# Nanobody variants against a pentatricopeptide repeat-containing protein

The target is a pentatricopeptide repeat-containing protein from Symbiodinium.

Target sequence: MNELLSASVSRDGIKRALTSWGDGLLRARSAEGKKALQELAQRRPGAFCHVLDLVRAGEAPKTLPLRKKHVHTAILAFGKEQLWQQALRLFSAMPEAKLRPGVISFNATISALEKAVDF

Starting nanobody, numbered sequentially from its first residue: QVKLEESGGGLVQAGGSLRLSCAASGRTFSNSIMGWFRQTPGKERELVAAIDPSGSNTHYADSVKGRFTISRDNAKSTVYLQMNSLKPEDTAVYYCAAFSLLTYPAYWGPGTQVTVSS

Predicted structure:
């Protein structure tokens, strides 16, 4: 499970880590999958972007337990790094990953913009 | 690529209302998050309200909830801030801002003064 945190930050490294789980293992250990995605989003939001990219491309395991709160965590992490365009990128990518953005999604994005915006 | 121009500011008595407008020119308005910020002398600029590209999601600072309403008209490339029940502490320069993946950095208008007298 910690393979996501130790994987290369590259798209291929993340893909290999997700594929090593397989659909059967992800289904059986969904709680661990959710926790690993949460930690990746919080600690390595740039690498987390590759998870979303793979889901959008249909290259992620179909049983990957990806939830909106993982995306929100990554958005807020980018806000703390003052990377508002990356936070906006994640928000804008949610529909293509089949994650409908709502009030919580938008509030997370605005919080990130507020922290990063210079006048 | 994007120009923003605020209007509708002015002097108003406490309890009164004003409507700010922000006209945008450029191709990216309909894809942008639009926001209103305000700044008083000696203080950092603060977010007042924001609205997503479709207009479906809005966000308000706690100090203005229930009194201010943000809206947008994508056909006119304009965002609005309806300000009701105005208080002297709402006195500030109000700035319109646009945030999109096509702009870097964010775009800002020159600001419009709002003054609320007691």
């Amino acid at each position: 499970m910690n393979e996501l945190l130790s994987a290369s930050v590259s798209r291929d490294g993340i893909k290999r880590a997700l594929t090593s789980w397989g659909d059967g293992l992800l289904r059986a250990r969904s709680a661990e999958g959710k926790k690993a995605l949460q930690e990746l989003a919080q600690r390595r939001p740039g690498a987390f972007c590759h998870v979303l990219d793979l889901v959008r491309a249909g290259e992620a395991p179909k049983t990957l337990p990806l939830r909106k709160k993982h995306v929100h965590t990554a958005i807020l992490a980018f806000g703390k790094e003052q990377l508002w365009q990356q936070a906006l990128r994640l928000f804008s990518a949610m529909p293509e990953a089949k994650l409908r953005p709502g009030v919580i999604s938008f509030n997370a994005t605005i919080s990130a913009l507020e922290k990063a915006v210079d006048f | 690529q994007v120009k923003l121009e605020e209007s509708g500011g002015g002097l108003v008595q406490a309890g009164g209302s004003l409507r700010l407008s922000c006209a945008a020119s450029g191709r990216t308005f309909s894809n942008s998050i639009m926001g209103w910020f305000r700044q008083t002398p000696g203080k950092e600029r603060e977010l007042v309200a924001a609205i997503d590209p479709s207009g479906s999601n809005t966000h308000y600072a706690d100090s203005v909830k229930g009194r201010f309403t943000i809206s947008r008209d994508n056909a006119k490339s304009t965002v609005y801030l309806q300000m009701n029940s105005l208080k002297p502490e709402d006195t500030a320069v109000y700035y319109c801002a646009a945030f999109s993946l096509l702009t870097y950095p964010a775009y800002w208008g020159p600001g419009t003064q709002v003054t609320v007298s007691s």

All structures and binding effects described here are computed by a structure prediction model; none has been measured in a laboratory.

## The rim of CDR2

The first variant carries two neighbouring CDR2 mutations, phenylalanine in place of Asn57 and arginine in place of Thr58. Its computed binding goes up by a large margin over the starting design. Asn57 packs only on the target's Phe106, whereas Phe57 also reaches Pro101 and Gly102, in a target loop, and the neighbouring Val103. Residue 58 stays at the edge of the interface, close to Phe106 with either side chain. The wider nonpolar contact of Phe57 probably contributes, but the two mutations are made together and their shares cannot be separated. This variant becomes the reference.

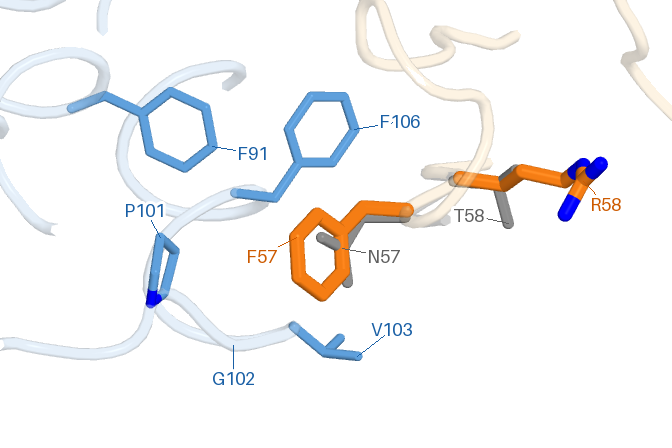
Phenylalanine in place of Asn57 and arginine in place of Thr58, with the old side chains in gray, the new ones in orange and target residues including Pro101, Val103 and Phe106 in blue. In every panel, a dashed line is a polar contact in that particular model; the text counts only contacts that most of the models share.

The next variant has aspartate in place of Phe57. It is a far poorer predicted binder than the reference. Phe57 lies against Pro101, Gly102, Val103 and Phe106 of the target, while the model gives no trustworthy placement for Asp57, so no replacement contacts can be read. A likely reason is that a small, negatively charged side chain is a poor substitute for a large nonpolar one beside proline, valine and phenylalanine. The reference keeps Phe57.

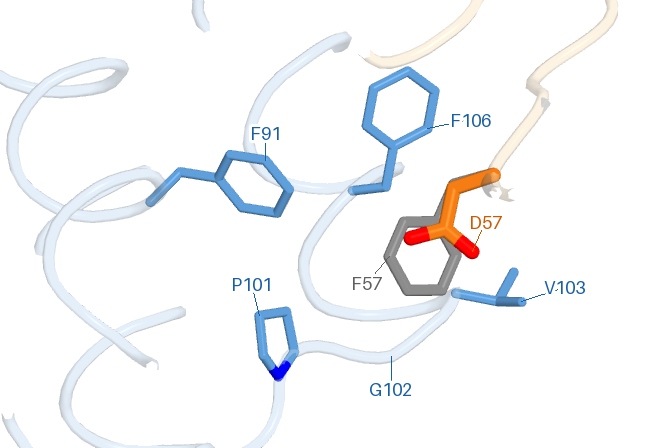
Aspartate in place of Phe57, laid onto the earlier design's pose, near the target's Pro101, Gly102, Val103 and Phe106.

## CDR1

In CDR1, valine takes the place of Ile33. Predicted affinity is essentially unchanged. Ile33 packs on Leu88, Phe106, Ile110 and Leu113, all on helical parts of the target, and Val33 keeps only Phe106 and Leu113. Elsewhere, the binder's Arg45 and Trp108 lose their packing on the target's Phe119, and the binder's Glu44 comes near Asp118, which has the same charge. None of this shifts the prediction noticeably, perhaps because valine is still a nonpolar side chain of similar size. The reference keeps Ile33.

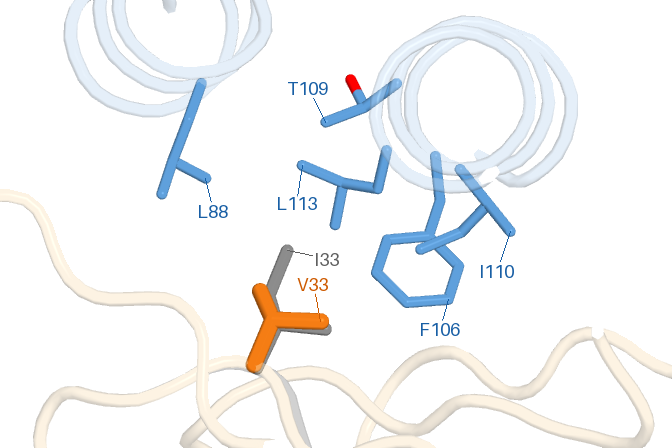
Valine in place of Ile33, with the target's Leu88, Phe106, Ile110 and Leu113.

Also in CDR1, isoleucine replaces Thr28. The variant is predicted to bind better than the reference, by a plain but not large margin. Neither Thr28 nor Ile28 holds a steady contact with the target, so the contacts offer no explanation for the gain. An indirect effect within the nanobody is possible, but nothing in the modelled interface demonstrates one. Ile28 is carried forward into the reference.

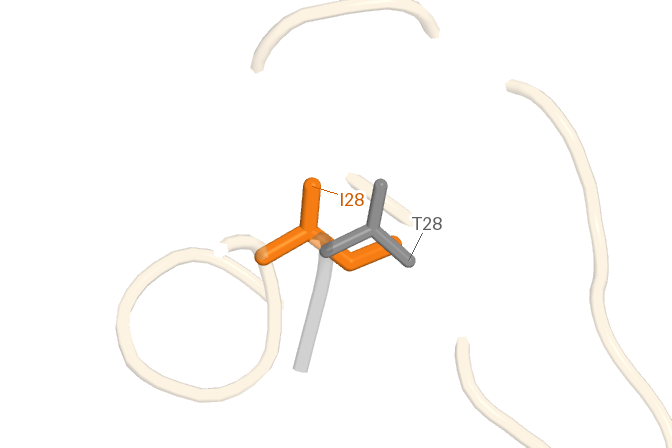
Isoleucine in place of Thr28, with no target residue close enough to be drawn.

## CDR3 against the helical face

In CDR3, leucine replaces Phe99. Computed binding goes down sharply. In the reference, Phe99 packs on the target's Trp84 and Leu113. Leu99 makes only marginal contact with Leu88, Leu113 and Val117, and the binder's Ile33 also loses its packing on Leu113. Leucine is nonpolar too, so the likely shortfall is the size and aromatic surface of phenylalanine. Phe99 stays in the reference.

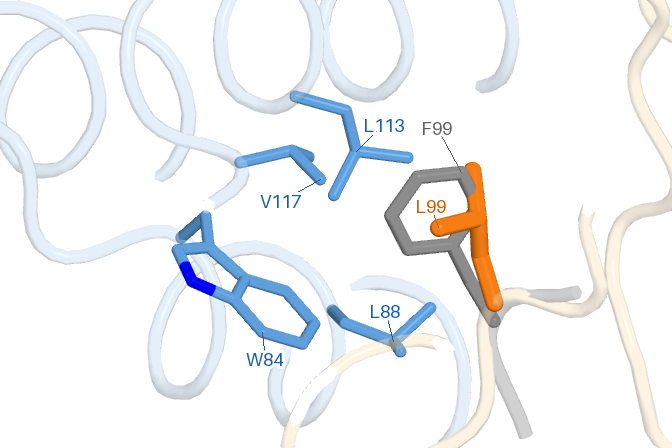
Leucine in place of Phe99, with the target's Trp84, Leu88, Leu113 and Val117.

Further along CDR3, serine stands in place of Pro105. This variant is a better predicted binder than the reference, again by a plain margin. Both residues lie at the edge of contact with the target's Trp84 and Gln85, and the one listed change elsewhere is a loss, that of Arg45 packing on Phe119. The contacts therefore do not account for the improvement. Ser105 joins Phe57, Arg58 and Ile28 in the reference.

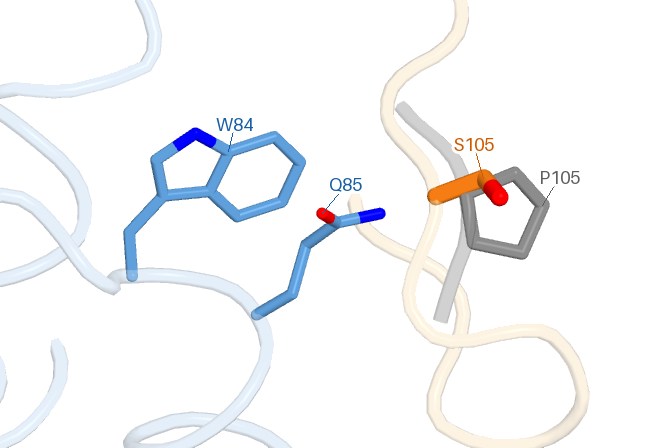
Serine in place of Pro105, with the target's Trp84 and Gln85.

The same position is then changed again, with alanine in place of Ser105. Predicted affinity holds level with the reference. Ala105 has the same slight contact with Trp84 and Gln85 as Ser105. Since alanine lacks the hydroxyl group, that group is probably not what matters here; the result would fit proline being the less suitable residue at this position. The reference retains Ser105.

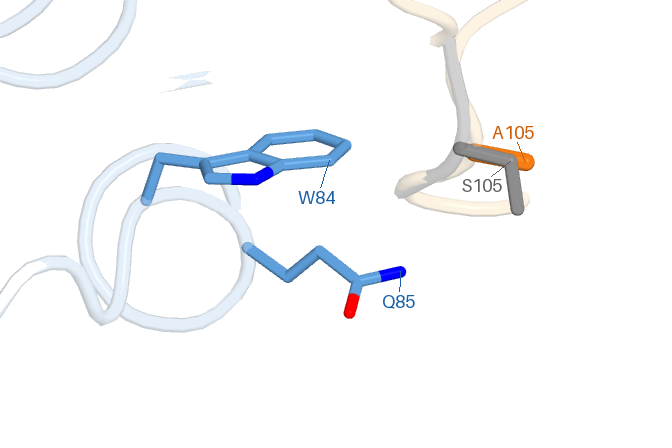
Alanine in place of Ser105, with the target's Trp84 and Gln85.

## The centre of CDR2

At the centre of CDR2, valine replaces Ala50. The variant is predicted to bind worse than the reference. Ala50 packs on the target's Ile110, and the larger Val50 packs on both Ile110 and Phe106. That extra contact comes with a loss next door: the binder's His59 no longer forms its hydrogen bond to the target's Asn107. The added bulk may disturb this part of the interface, at a cost that the new packing does not repay. Ala50 remains in the reference.

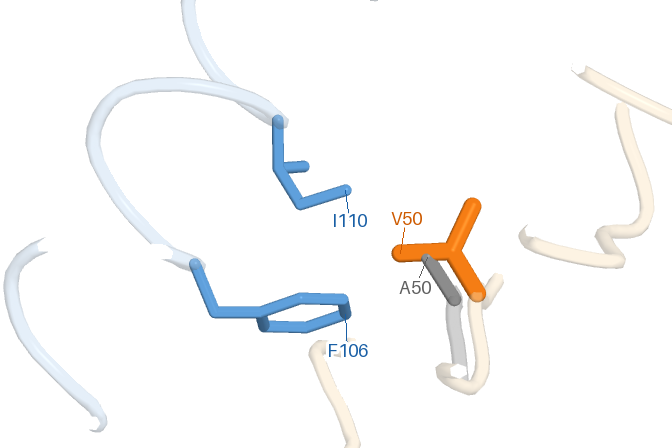
Valine in place of Ala50, with the target's Phe106 and Ile110.

## The CDR3 loop from Ser100 to Tyr104

Aspartate in place of Ser100 gives the next variant. Its computed binding is about equal to that of the reference. Ser100 only just reaches the target's Leu88, and Asp100 does the same. With so little contact at stake, even a new negative charge seems to be tolerated. The reference keeps Ser100.

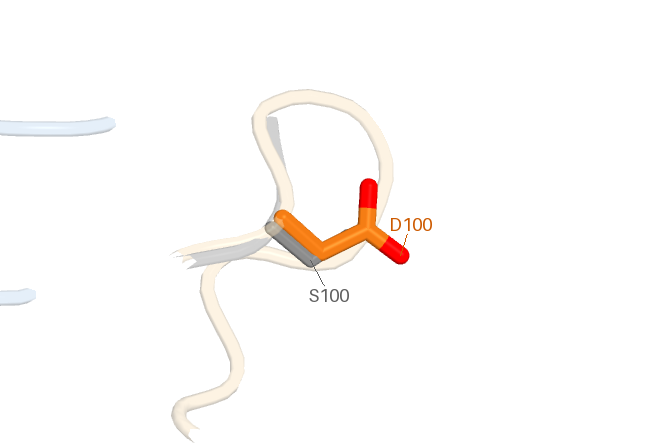
Aspartate in place of Ser100, with no target residue close enough to be drawn.

Tryptophan in place of Tyr104 leaves predicted affinity where it was. Tyr104 forms a hydrogen bond through its backbone to the target's Gln85, packs on Leu88 and Arg89, and hydrogen-bonds to Ser92. Trp104 reproduces all of these contacts. The binder's Phe37 also gains packing on Val117, without a visible benefit to the prediction. The simplest reading is that one large aromatic side chain stands in for another. Tyr104 stays in the reference.

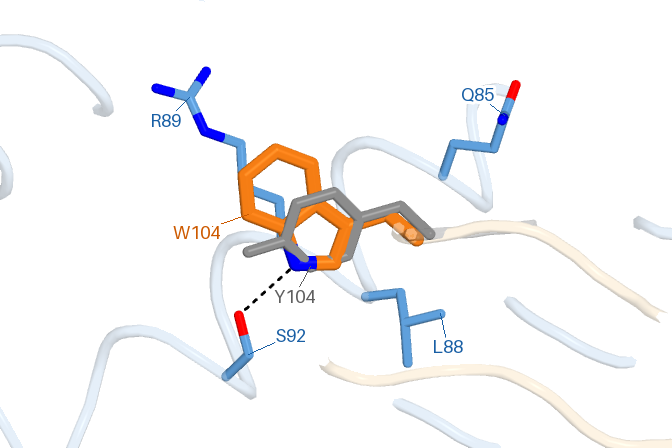
Tryptophan in place of Tyr104, with the target's Gln85, Leu88, Arg89 and Ser92.

## CDR2 and CDR3 across the target surface

Two CDR2 mutations come together in the next variant, tyrosine in place of Ala50 and serine in place of His59. It is a far poorer predicted binder than the reference. Tyr50 packs on Phe106, Ile110 and Leu113, more of the target than Ala50 touches. Ser59, however, has only slight contact with Phe106 and Asn107, where His59 packs on Phe106 and Ile110 and hydrogen-bonds to Asn107. Phe99 also loses its packing on Ala116, while Phe37 gains Val117. Both the bulk at position 50 and the small side chain at position 59 may be to blame, and the pair does not show which matters more. Neither mutation is kept.

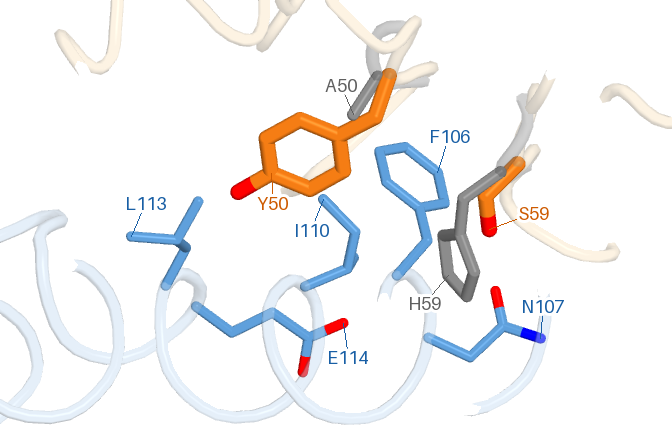
Tyrosine in place of Ala50 and serine in place of His59, with target residues including Phe106, Asn107, Ile110 and Leu113.

In CDR3, phenylalanine replaces Tyr104. Computed binding shows no real change. The backbone hydrogen bond to Gln85 and the packing on Leu88 and Arg89 remain. Without tyrosine's hydroxyl group, Phe104 packs on Ser92 instead of hydrogen-bonding to it. That hydrogen bond therefore seems to add little to the prediction. The reference retains Tyr104.

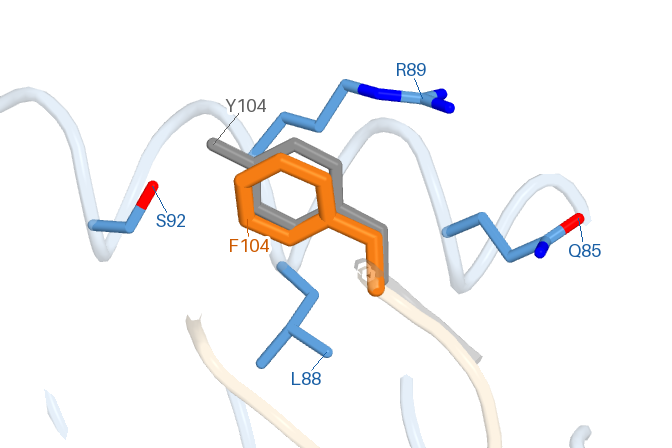
Phenylalanine in place of Tyr104, with the target's Gln85, Leu88, Arg89 and Ser92.

Back in CDR2, methionine stands in place of Arg58. The variant is predicted to bind as well as the reference, within a negligible difference. Arg58 has only slight contact with Phe106, and Met58 adds an equally slight one with Asn107. The positive charge of arginine thus appears unnecessary at this edge position. Arg58 remains in the reference.

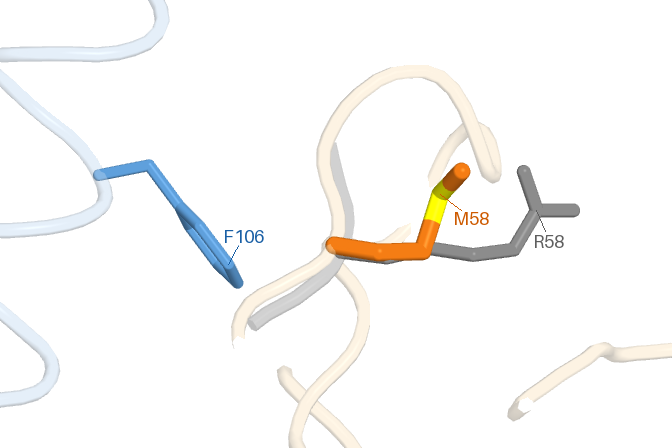
Methionine in place of Arg58, with the target's Phe106.

The next variant combines arginine in place of Phe57, in CDR2, with alanine in place of Leu101, in CDR3. Its predicted affinity is far lower than the reference's. The side chain of Arg57 hydrogen-bonds to the backbone of Pro101 and packs on Gly102, Val103 and Phe106. At the other site, Leu101 packs on Leu88 and Ser92, but the smaller Ala101 has only marginal contact with them. Tyr104 also loses its hydrogen bond to Ser92, a loss that phenylalanine at position 104 shows to be harmless by itself. The drop may reflect a charged residue at 57, lost nonpolar surface at 101, or both. The reference keeps Phe57 and Leu101.

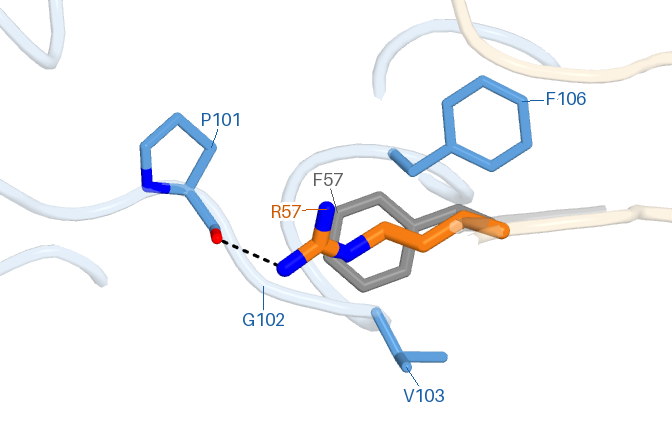
Arginine in place of Phe57, with the target's Pro101, Gly102, Val103 and Phe106.

Asparagine in place of Phe57 is next paired with proline in place of Tyr104. This variant is predicted to bind worse than the reference. Asn57, the residue of the starting design, packs on Phe106, and its side chain hydrogen-bonds to the backbone of Val103, but the packing on Pro101, Gly102 and Val103 is gone. Pro104 packs on Gln85 and Leu88 and loses both hydrogen bonds made by Tyr104. Less nonpolar contact at 57 is a plausible cause, though the paired design leaves the role of Pro104 open. The reference is unchanged.

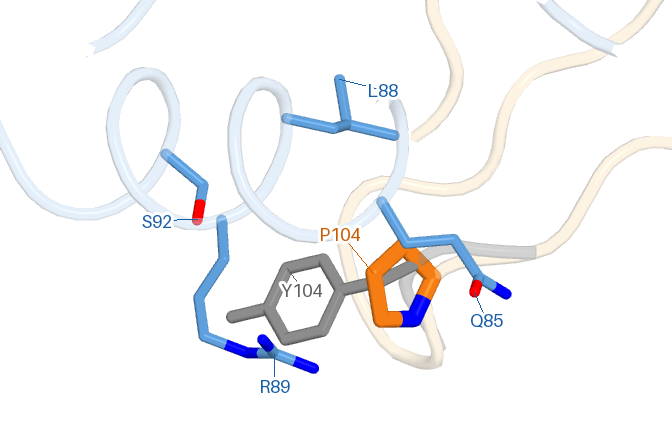
Proline in place of Tyr104, with the target's Gln85, Leu88, Arg89 and Ser92.

Glycine in place of Tyr104 gives a variant whose computed binding matches the reference. Gly104 has no side chain to pack and only skims Trp84, Gln85 and Leu88, with both hydrogen bonds lost. Elsewhere, Arg45 gains packing on Phe119 and Phe99 gains packing on Leu88, which may offset part of the loss. The extensive contacts of Tyr104 are evidently not essential to the prediction. Tyr104 nevertheless stays in the reference.

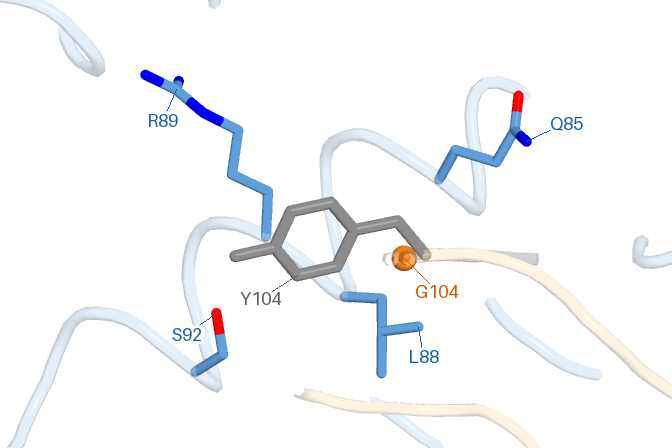
Glycine in place of Tyr104, with the target's Gln85, Leu88, Arg89 and Ser92.

Position 57 now receives methionine in place of Phe57. Predicted affinity does not move appreciably. Met57 keeps the packing on Gly102, Val103 and Phe106 and gives up only Pro101, while Phe37 gains Val117 and Arg45 gains Phe119. A long nonpolar side chain seems able to do the work of the aromatic ring. The reference keeps Phe57.

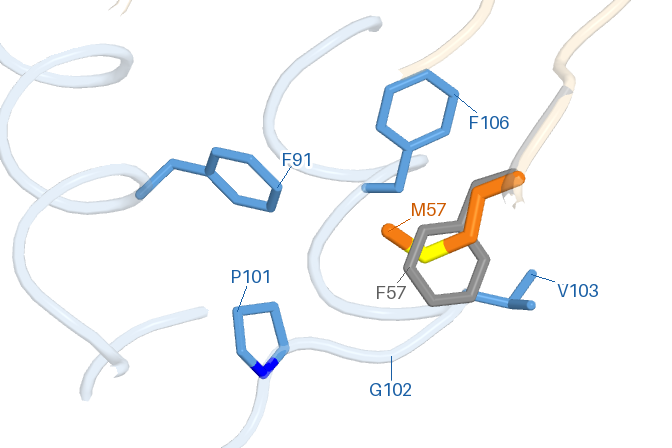
Methionine in place of Phe57, with target residues including Pro101, Gly102, Val103 and Phe106.

Aspartate in place of Phe57 is then combined with glycine in place of Tyr104. The pair is a poorer predicted binder than the reference. Asp57 packs on Phe106 alone, and Gly104 has only faint contact with Trp84, Gln85 and Leu88, although Phe99 gains Leu88. Because glycine at 104 is neutral when tested alone, the aspartate is the likelier cause, in line with the earlier aspartate variant. The contacts do not explain why this drop is smaller than that one. Phe57 and Tyr104 stay.

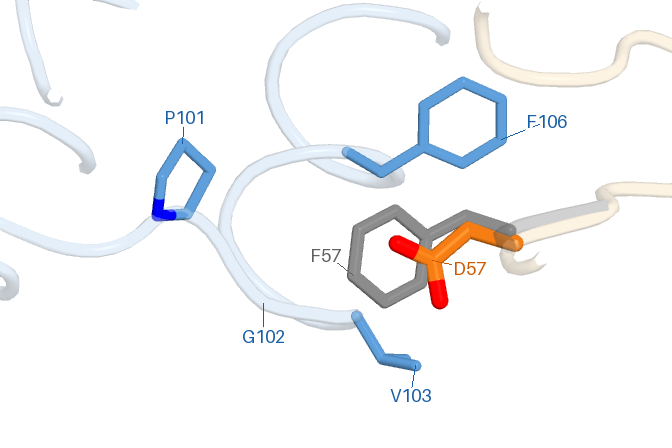
Aspartate in place of Phe57, with the target's Pro101, Gly102, Val103 and Phe106.

Leucine in place of Phe57 produces a variant that is predicted to bind about as well as the reference. Leu57 packs on Gly102, Val103 and Phe106, losing only Pro101, and the binder's Ala50 gains packing on Phe106. As with methionine, a nonpolar side chain without a ring appears sufficient. The reference passes through unaltered.

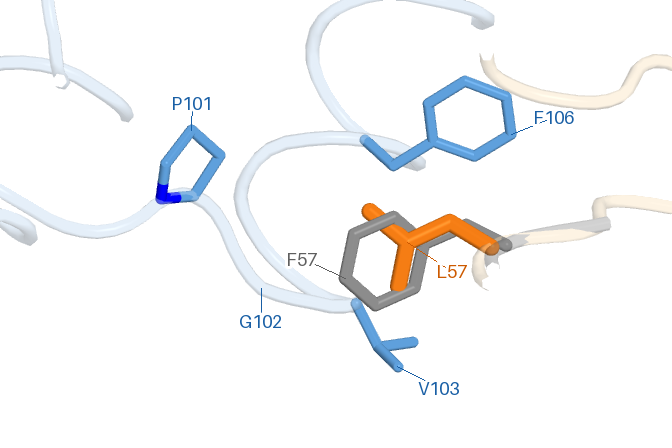
Leucine in place of Phe57, with the target's Pro101, Gly102, Val103 and Phe106.

## The overall best design

The best predicted binder is the reference that carries Phe57, Arg58, Ile28 and Ser105. Its computed binding is far better than that of the starting design.

Final nanobody sequence: QVKLEESGGGLVQAGGSLRLSCAASGRIFSNSIMGWFRQTPGKERELVAAIDPSGSFRHYADSVKGRFTISRDNAKSTVYLQMNSLKPEDTAVYYCAAFSLLTYSAYWGPGTQVTVSS

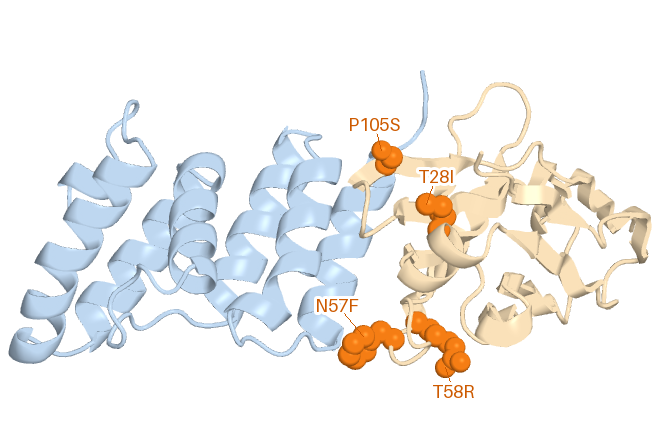
The whole final complex, with the target in pale blue, the nanobody in pale orange and the side chains that differ from the starting design as orange spheres.

## What this target wants from a binder

The predictions favor a nonpolar surface in the centre of the interface, set against the target's Phe106, Ile110 and Leu113. At position 57, a sizeable nonpolar side chain suits the patch formed by Gly102, Val103 and Phe106; phenylalanine, methionine and leucine are interchangeable there. Aspartate is best avoided, and asparagine and arginine look unpromising, though after the first variant they appear only alongside other mutations.

Position 99 calls for phenylalanine, since leucine costs much of the predicted affinity. Position 33 accepts either isoleucine or valine. Position 50 favors the small alanine: valine is worse, and tyrosine fares badly in a pair. Keeping His59, with its hydrogen bond to Asn107, is prudent, as is keeping Leu101 against Leu88 and Ser92, although neither has been tested alone.

Position 104 is permissive. Tyrosine, tryptophan, phenylalanine and glycine score alike in the predictions, so an impressive set of contacts does not guarantee that a residue matters. Positions 58 and 100, at the edge, also tolerate change. At 105, serine or alanine is preferred to proline, and at 28 isoleucine is preferred to threonine, but the contacts explain neither preference, so both are weaker guides for other binders than the nonpolar patch around Phe106.